The target is a GCN5-related N-acetyltransferase 5-like domain-containing protein from Bacillota.

Target sequence, possibly a single domain: MLISYLFDNLKVEKIILDTNINNTRAQHVYEKLGFKKIATRINSFKNQLGVFQSSIDYELINNDFLI

Starting nanobody, numbered sequentially along the chain: QVQLVESGGGLAKPGGSLRLSCVATGTIFSIPLMGWYRQAPGKDRELVAEITDGGRTNYADSVKGRFTISRDDAKNAVYLQMSDLKSEDTAVYYCNIADRIPLPDGSMYLFYWGQGTRVTVSS

The predicted pose of the binder on its target:
């Protein structure tokens, strides 16, 4: 999914992505794309087996994208 | 494409009431959070009220007891019932929603703003 399309065509002002703290590949990709880490949420949800999981929130704001 | 259409703003006298409405249209997966913000001339945009899909609400201290936020998920709408209006409530009011799109290992939240509806409280 193209970030510029979301910002330019769909009037999205801000994107927040969350991912599991264990998914380091996704975290690396988001940081390379310019997202900023804004929160870590320890034991914030349960998976399908009822096991607590932790997530990281990333943010990208449209005004940093428009020229 | 998601569009937010606000309505219900206008001119009110001190002590009066207004009800703001915002309807989200377009391709929407789910809306975990809806809210109202306002911006008075020369001031930063500030949160007025927000409501989650579970019905949990949060209000700015300046409006507690006077304003009530509600939502209608069948219409993808959020409302702000404004009572006991004061001159300091004069502002442009903006609807804000988050559309949550599930991903294989998390979620993507897309935040949208309406164009705003003006509220003026004066004698």

All structures and binding effects here are computed, not measured.

The thing to know about the first design, D99N/Y112V, is that it strengthens the predicted interaction with the target. Both edits lie in the binder's CDR3. Position 99 makes no lasting contact either way, while position 112 shifts from the target's V12 to its K11. The binder's framework R45 also gains a salt bridge to target E13. That bridge may help, but neither edit can be credited alone. This design becomes the parent sequence.

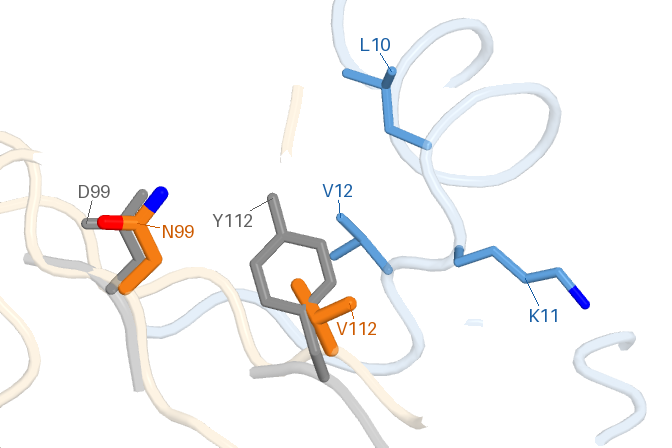
Y112V and D99N with target L10, K11 and V12, showing old side chains in gray, new ones in orange and target residues in blue. Only one of the repeated predictions is pictured each time, with dashes for its possible hydrogen bonds; some don't hold up in repeat predictions, and the text doesn't count them.

If L103S/Y109N is made in CDR3, the binder is predicted to bind much worse. In the parent sequence, L103 grazes target L17 and Y30, and Y109 lies against target I16 and pairs with its backbone. Two small polar replacements plausibly remove useful nonpolar surface, but the variant cannot be placed reliably on the target. Neither edit is kept.

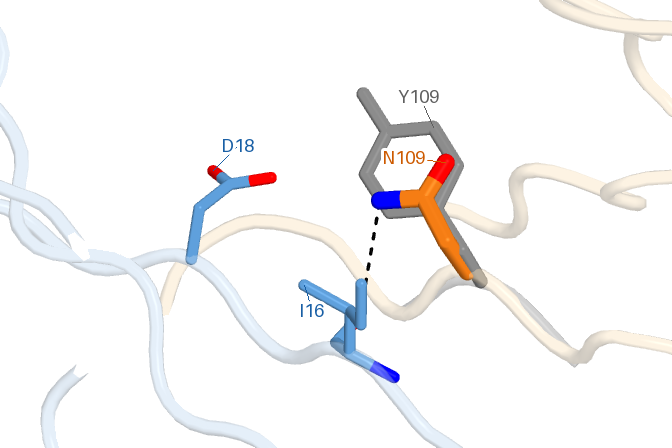
Y109N with target I16 and D18.

Once G55R/S107G is introduced, the binder is expected to bind about as before. Position 55, in CDR2, stays clear of the target. Position 107, in CDR3, hydrogen-bonds to target D18 through its backbone, which glycine does just as serine does. The parent sequence stands.

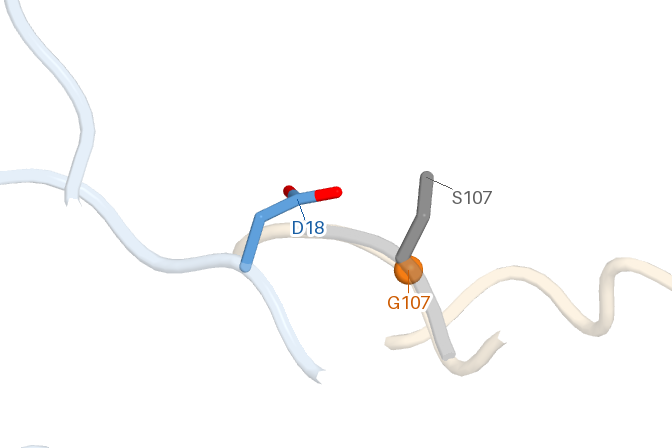
S107G with target D18.

The thing to know about F29N/Y109R is that it strengthens the modelled interaction. Position 29, in CDR1, has no steady contact before or after. R109 keeps the tyrosine's backbone pairing and packing with target I16 and adds a salt bridge to target D57, despite the like charge of target R41 nearby. Arginine seems suited to this spot, with a long stem for the isoleucine and a charged tip for the aspartate.

Elsewhere, binder S107 gains a hydrogen bond to target D18. The binder's R45 loses its bridge to target E13, its Y94 leaves target I67, and its D105 loses a hydrogen bond to the backbone of target N20. Both edits join the parent sequence.

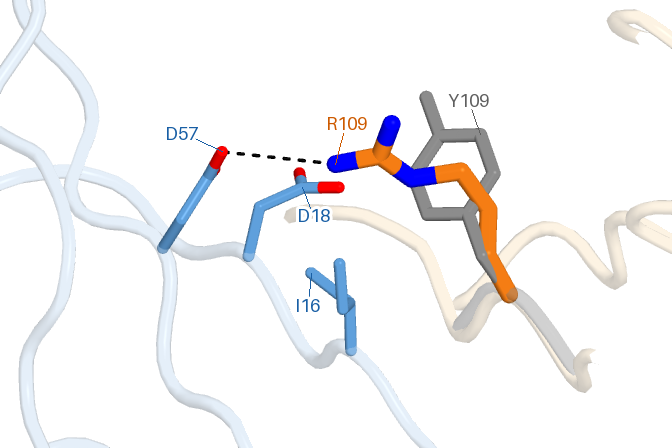
Y109R with target I16, D18 and D57.

If D105S/F111L is made in CDR3, predicted binding is much worse. Position 105 keeps its backbone hydrogen bond to target T19 but trades a bond to target N23 for one to Y30. L111 retains the phenylalanine's backbone pairing with target E13 and K14 and still rests against K14 and I16. Losing the N23 bond or the broad aromatic face could account for the drop, and both edits are discarded.

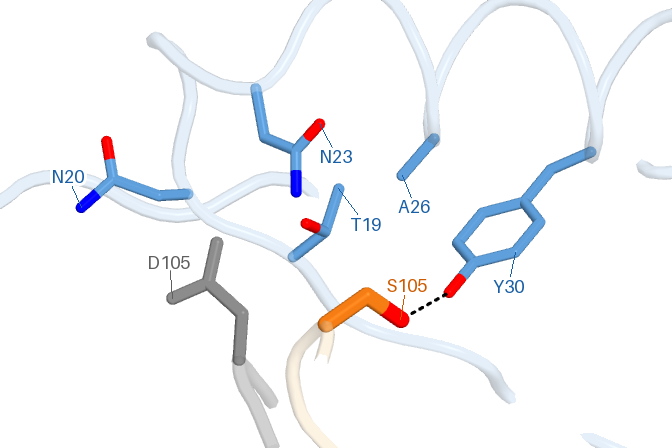
D105S with target T19, N20, N23, A26 and Y30.

Once V112Y restores the original CDR3 tyrosine, the binder is predicted to bind more tightly. The valine only brushes target K11 and V12, whereas the ring settles against V12, and neighboring binder F111 now reaches target E13 too. The larger side chain probably covers this nonpolar spot better. Tyrosine is thus preferred in this background, which casts doubt on valine as the source of the first design's gain. V112Y enters the parent sequence.

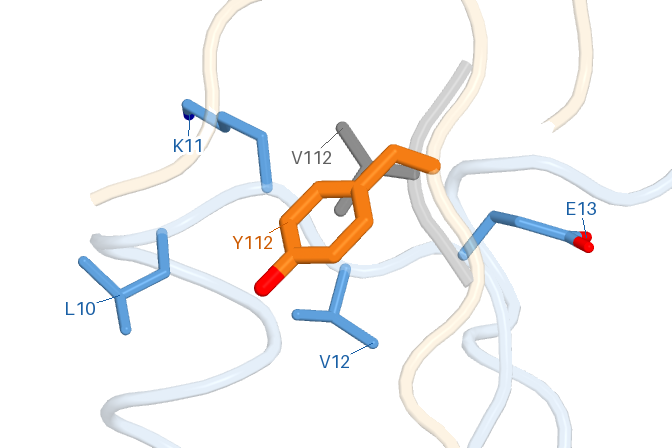
V112Y with target L10, K11, V12 and E13.

The thing to know about G54D/R109Y is that it greatly weakens the computed interaction. Position 54, in CDR2, stays off the target. Tyrosine at 109 preserves the contacts with target I16 but gives up the salt bridge to target D57, and binder S107 loses a hydrogen bond to target D18. Position 109 is the likelier cause, though this pair cannot establish that. The design is set aside.

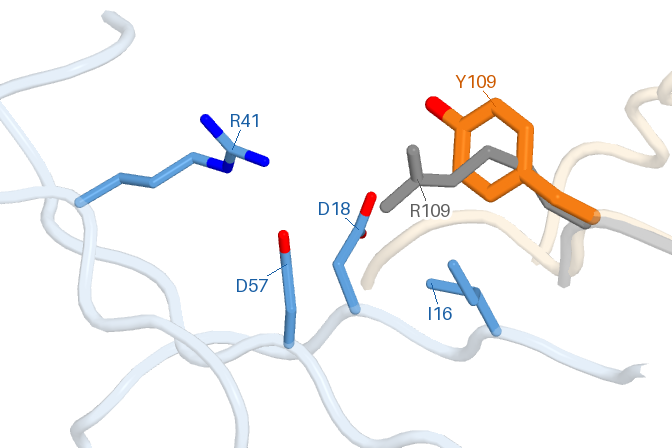
R109Y with target I16, D18, R41 and D57.

If G55R/I101Y is made, the binder is expected to bind about equally well. Neither position 55 in CDR2 nor position 101 in CDR3 engages the target, even with these larger side chains. The parent sequence is unchanged.

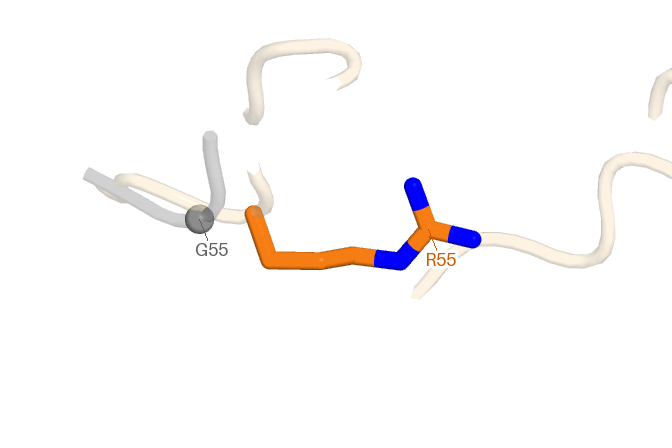
G55R, with no target residue close enough to draw.

Once R109Y is made by itself, the binder binds far more loosely in the prediction. The contacts with target I16 again survive, while the bridge to target D57 and binder S107's extra bond to target D18 disappear. This isolates the value of arginine over tyrosine, and suggests that the gained polar contacts outweigh any repulsion from target R41. R109 stays.

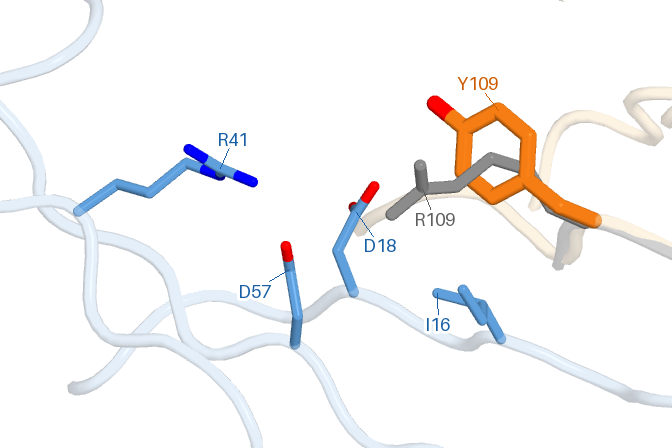
R109Y with target I16, D18, R41 and D57.

The thing to know about I101Y alone is that it leaves the predicted interaction essentially as it is. Although the position belongs to CDR3, neither side chain holds a contact with the target, so the ring appears to have nothing to add. It is not carried forward.

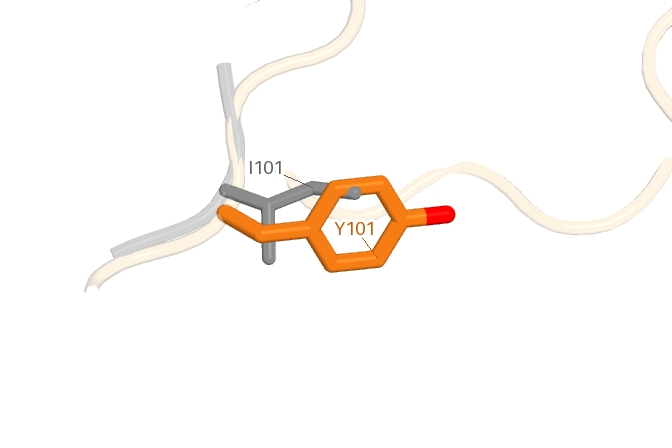
I101Y, with no target residue near enough to show.

If D53E/G55R is made, modelled binding is about the same. Both CDR2 positions remain outside the interface, which probably explains why a longer acid and an added positive charge matter so little. The parent sequence stands.

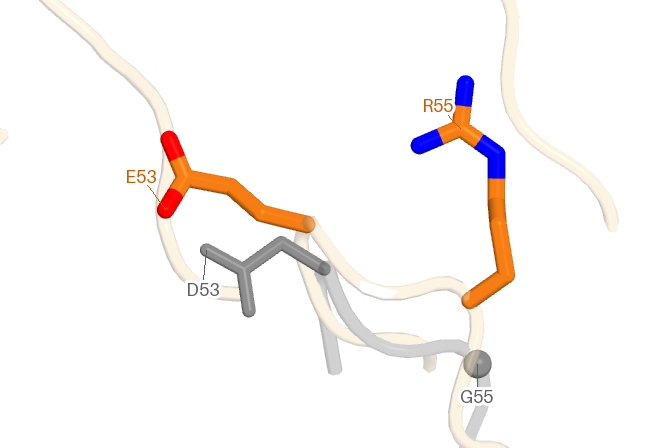
D53E and G55R, with no target residue in drawing range.

Once N99D/I101W is introduced, the binder is expected to bind much as before. Neither CDR3 position contacts the target steadily, although binder F111 slips away from target E13. Restoring the aspartate has no evident cost here, so the contacts and edits leave the first design's gain without a clear explanation. Neither edit is retained.

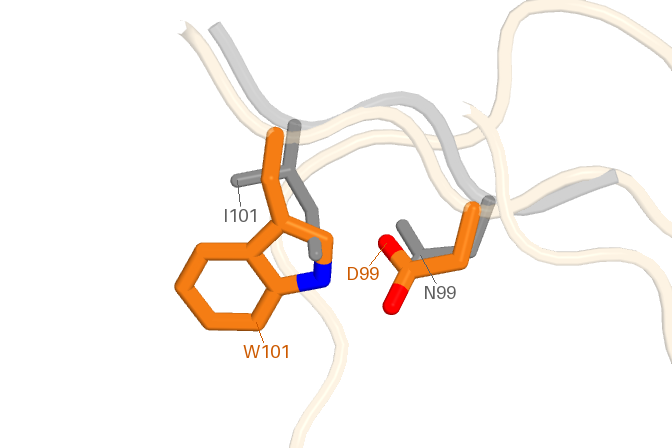
N99D and I101W, with no target residue close enough to draw.

The thing to know about R109K/Y112K is that it sharply weakens the predicted interaction. K109 keeps the backbone pairing with target I16 but no longer lies against its side chain, and it forms its salt bridge with target D18 instead of D57. K112 leaves target V12 to rest against K11 and hydrogen-bond to the backbone of target L10. The new polar contacts apparently fail to replace what is lost, though the cost cannot be divided between the edits. Both are dropped.

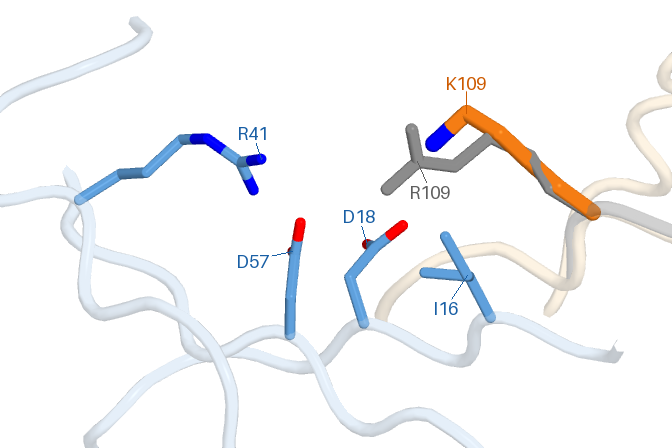
R109K with target I16, D18, R41 and D57.

If M108I/F111H is made in CDR3, the binder is predicted to bind far worse. I108 meets target I15 and L17 as methionine does. H111 keeps the backbone pairing and the packing with target K14 and I16, losing only the side-chain contact with target E13. So small a change in contacts hardly explains the result. A branched residue may fit less well at 108, or a polar ring at 111. The parent sequence is kept.

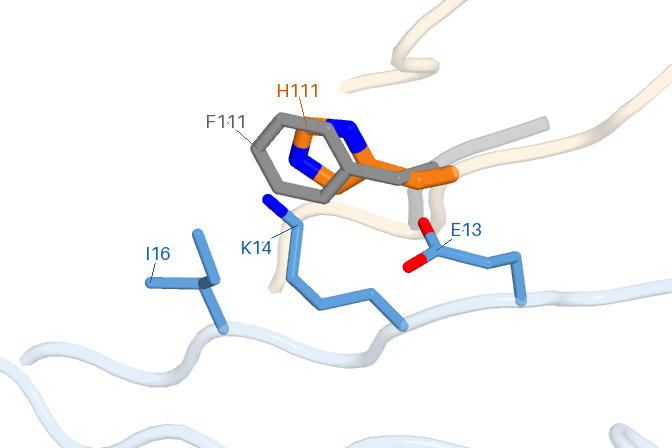
F111H with target E13, K14 and I16.

Once L103A/Y112R is introduced, predicted binding is far looser. In the parent sequence, L103 lightly touches target L17 and Y112 covers target V12. The variant has no dependable modelled position on the target, so its contacts cannot be read. A charge beside V12 may be unfavorable, or the leucine may support the CDR3 loop. The design is not kept.

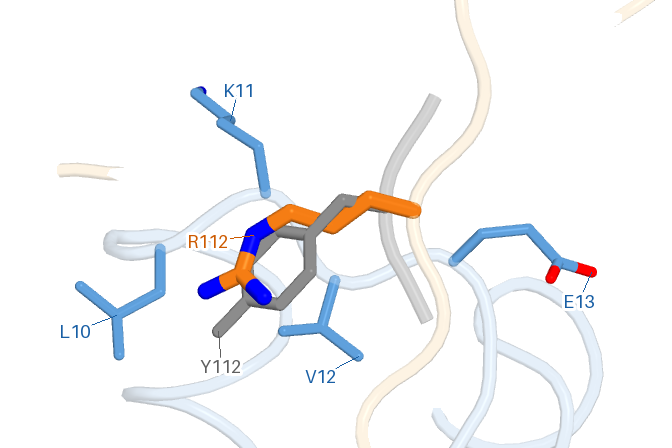
Y112R with target L10, K11, V12 and E13.

The thing to know about N58K/R109Y is that it weakens the computed interaction. Position 58, in CDR2, makes no steady contact. Tyrosine again forfeits the bridge to target D57 and binder S107's extra bond to target D18. Binder D105 regains its bond to the backbone of target N20, which may be why the drop is milder than with R109Y alone. The parent sequence stands.

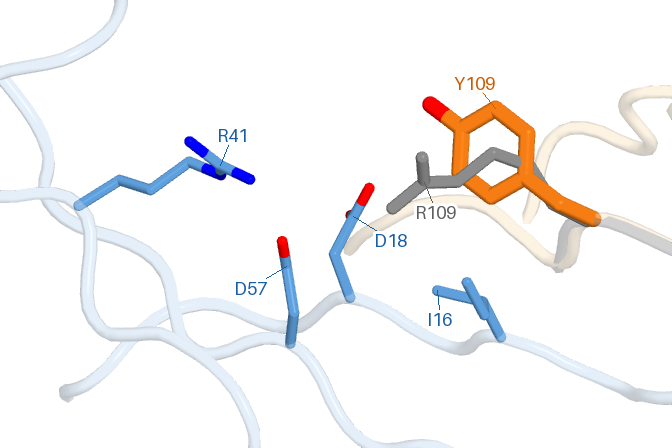
R109Y with target I16, D18, R41 and D57.

If N96G/L110I is made in CDR3, the binder is expected to bind worse. Glycine removes a faint contact with target E13. L110 nestles among target L6, V12 and I15, but isoleucine reaches only V12. The binder's W113 gains backbone pairing with target K11, while its R45 and F111 lose contact with target I67 and E13, respectively. Leucine's shape probably fills this hydrophobic patch better, although a more flexible backbone at 96 could also contribute. Neither edit is adopted.

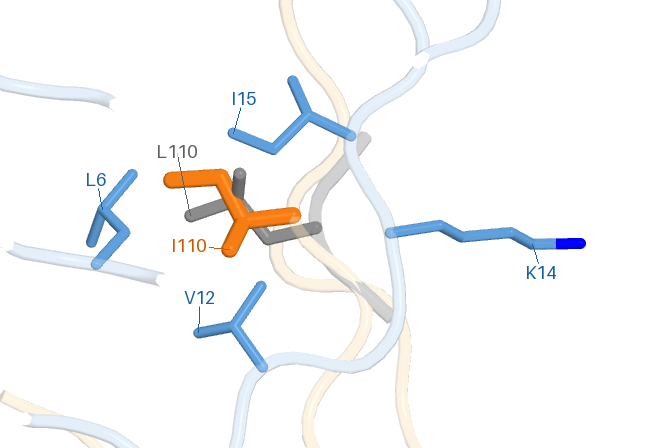
L110I with target L6, V12, K14 and I15.

The best design overall is F29N/D99N/Y109R, with the original tyrosine at 112. It is predicted to bind far better than the starting nanobody, and its modelled interface is moderately confident.

Final sequence: QVQLVESGGGLAKPGGSLRLSCVATGTINSIPLMGWYRQAPGKDRELVAEITDGGRTNYADSVKGRFTISRDDAKNAVYLQMSDLKSEDTAVYYCNIANRIPLPDGSMRLFYWGQGTRVTVSS

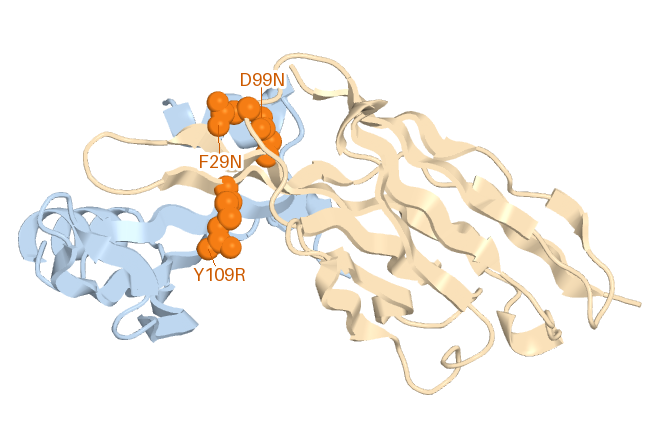
The final complex, with the target in pale blue, the binder in pale orange and side chains that differ from the start as orange spheres.

Against this target, the predictions favor a CDR3 that pairs its backbone, at 107, 109 and 111, with the target strand running from E13 to D18. The clearest side-chain preferences are arginine at binder 109, lying across target I16 to reach D57, and tyrosine at 112, covering target V12. Paired edits give less certain support for keeping the binder's M108 against target I15 and L17, its L110 among target L6, V12 and I15, its F111 over target K14 and I16, and its D105 bonded to target N23.

The predictions disfavor tyrosine at 109. Designs that shrink binder L103, put lysine or asparagine at 109, or place a positive charge at 112 also fare poorly, though always alongside a second edit. The substitutions tried at binder 53, 55 and 101 lie away from the interface and offer no predicted gain.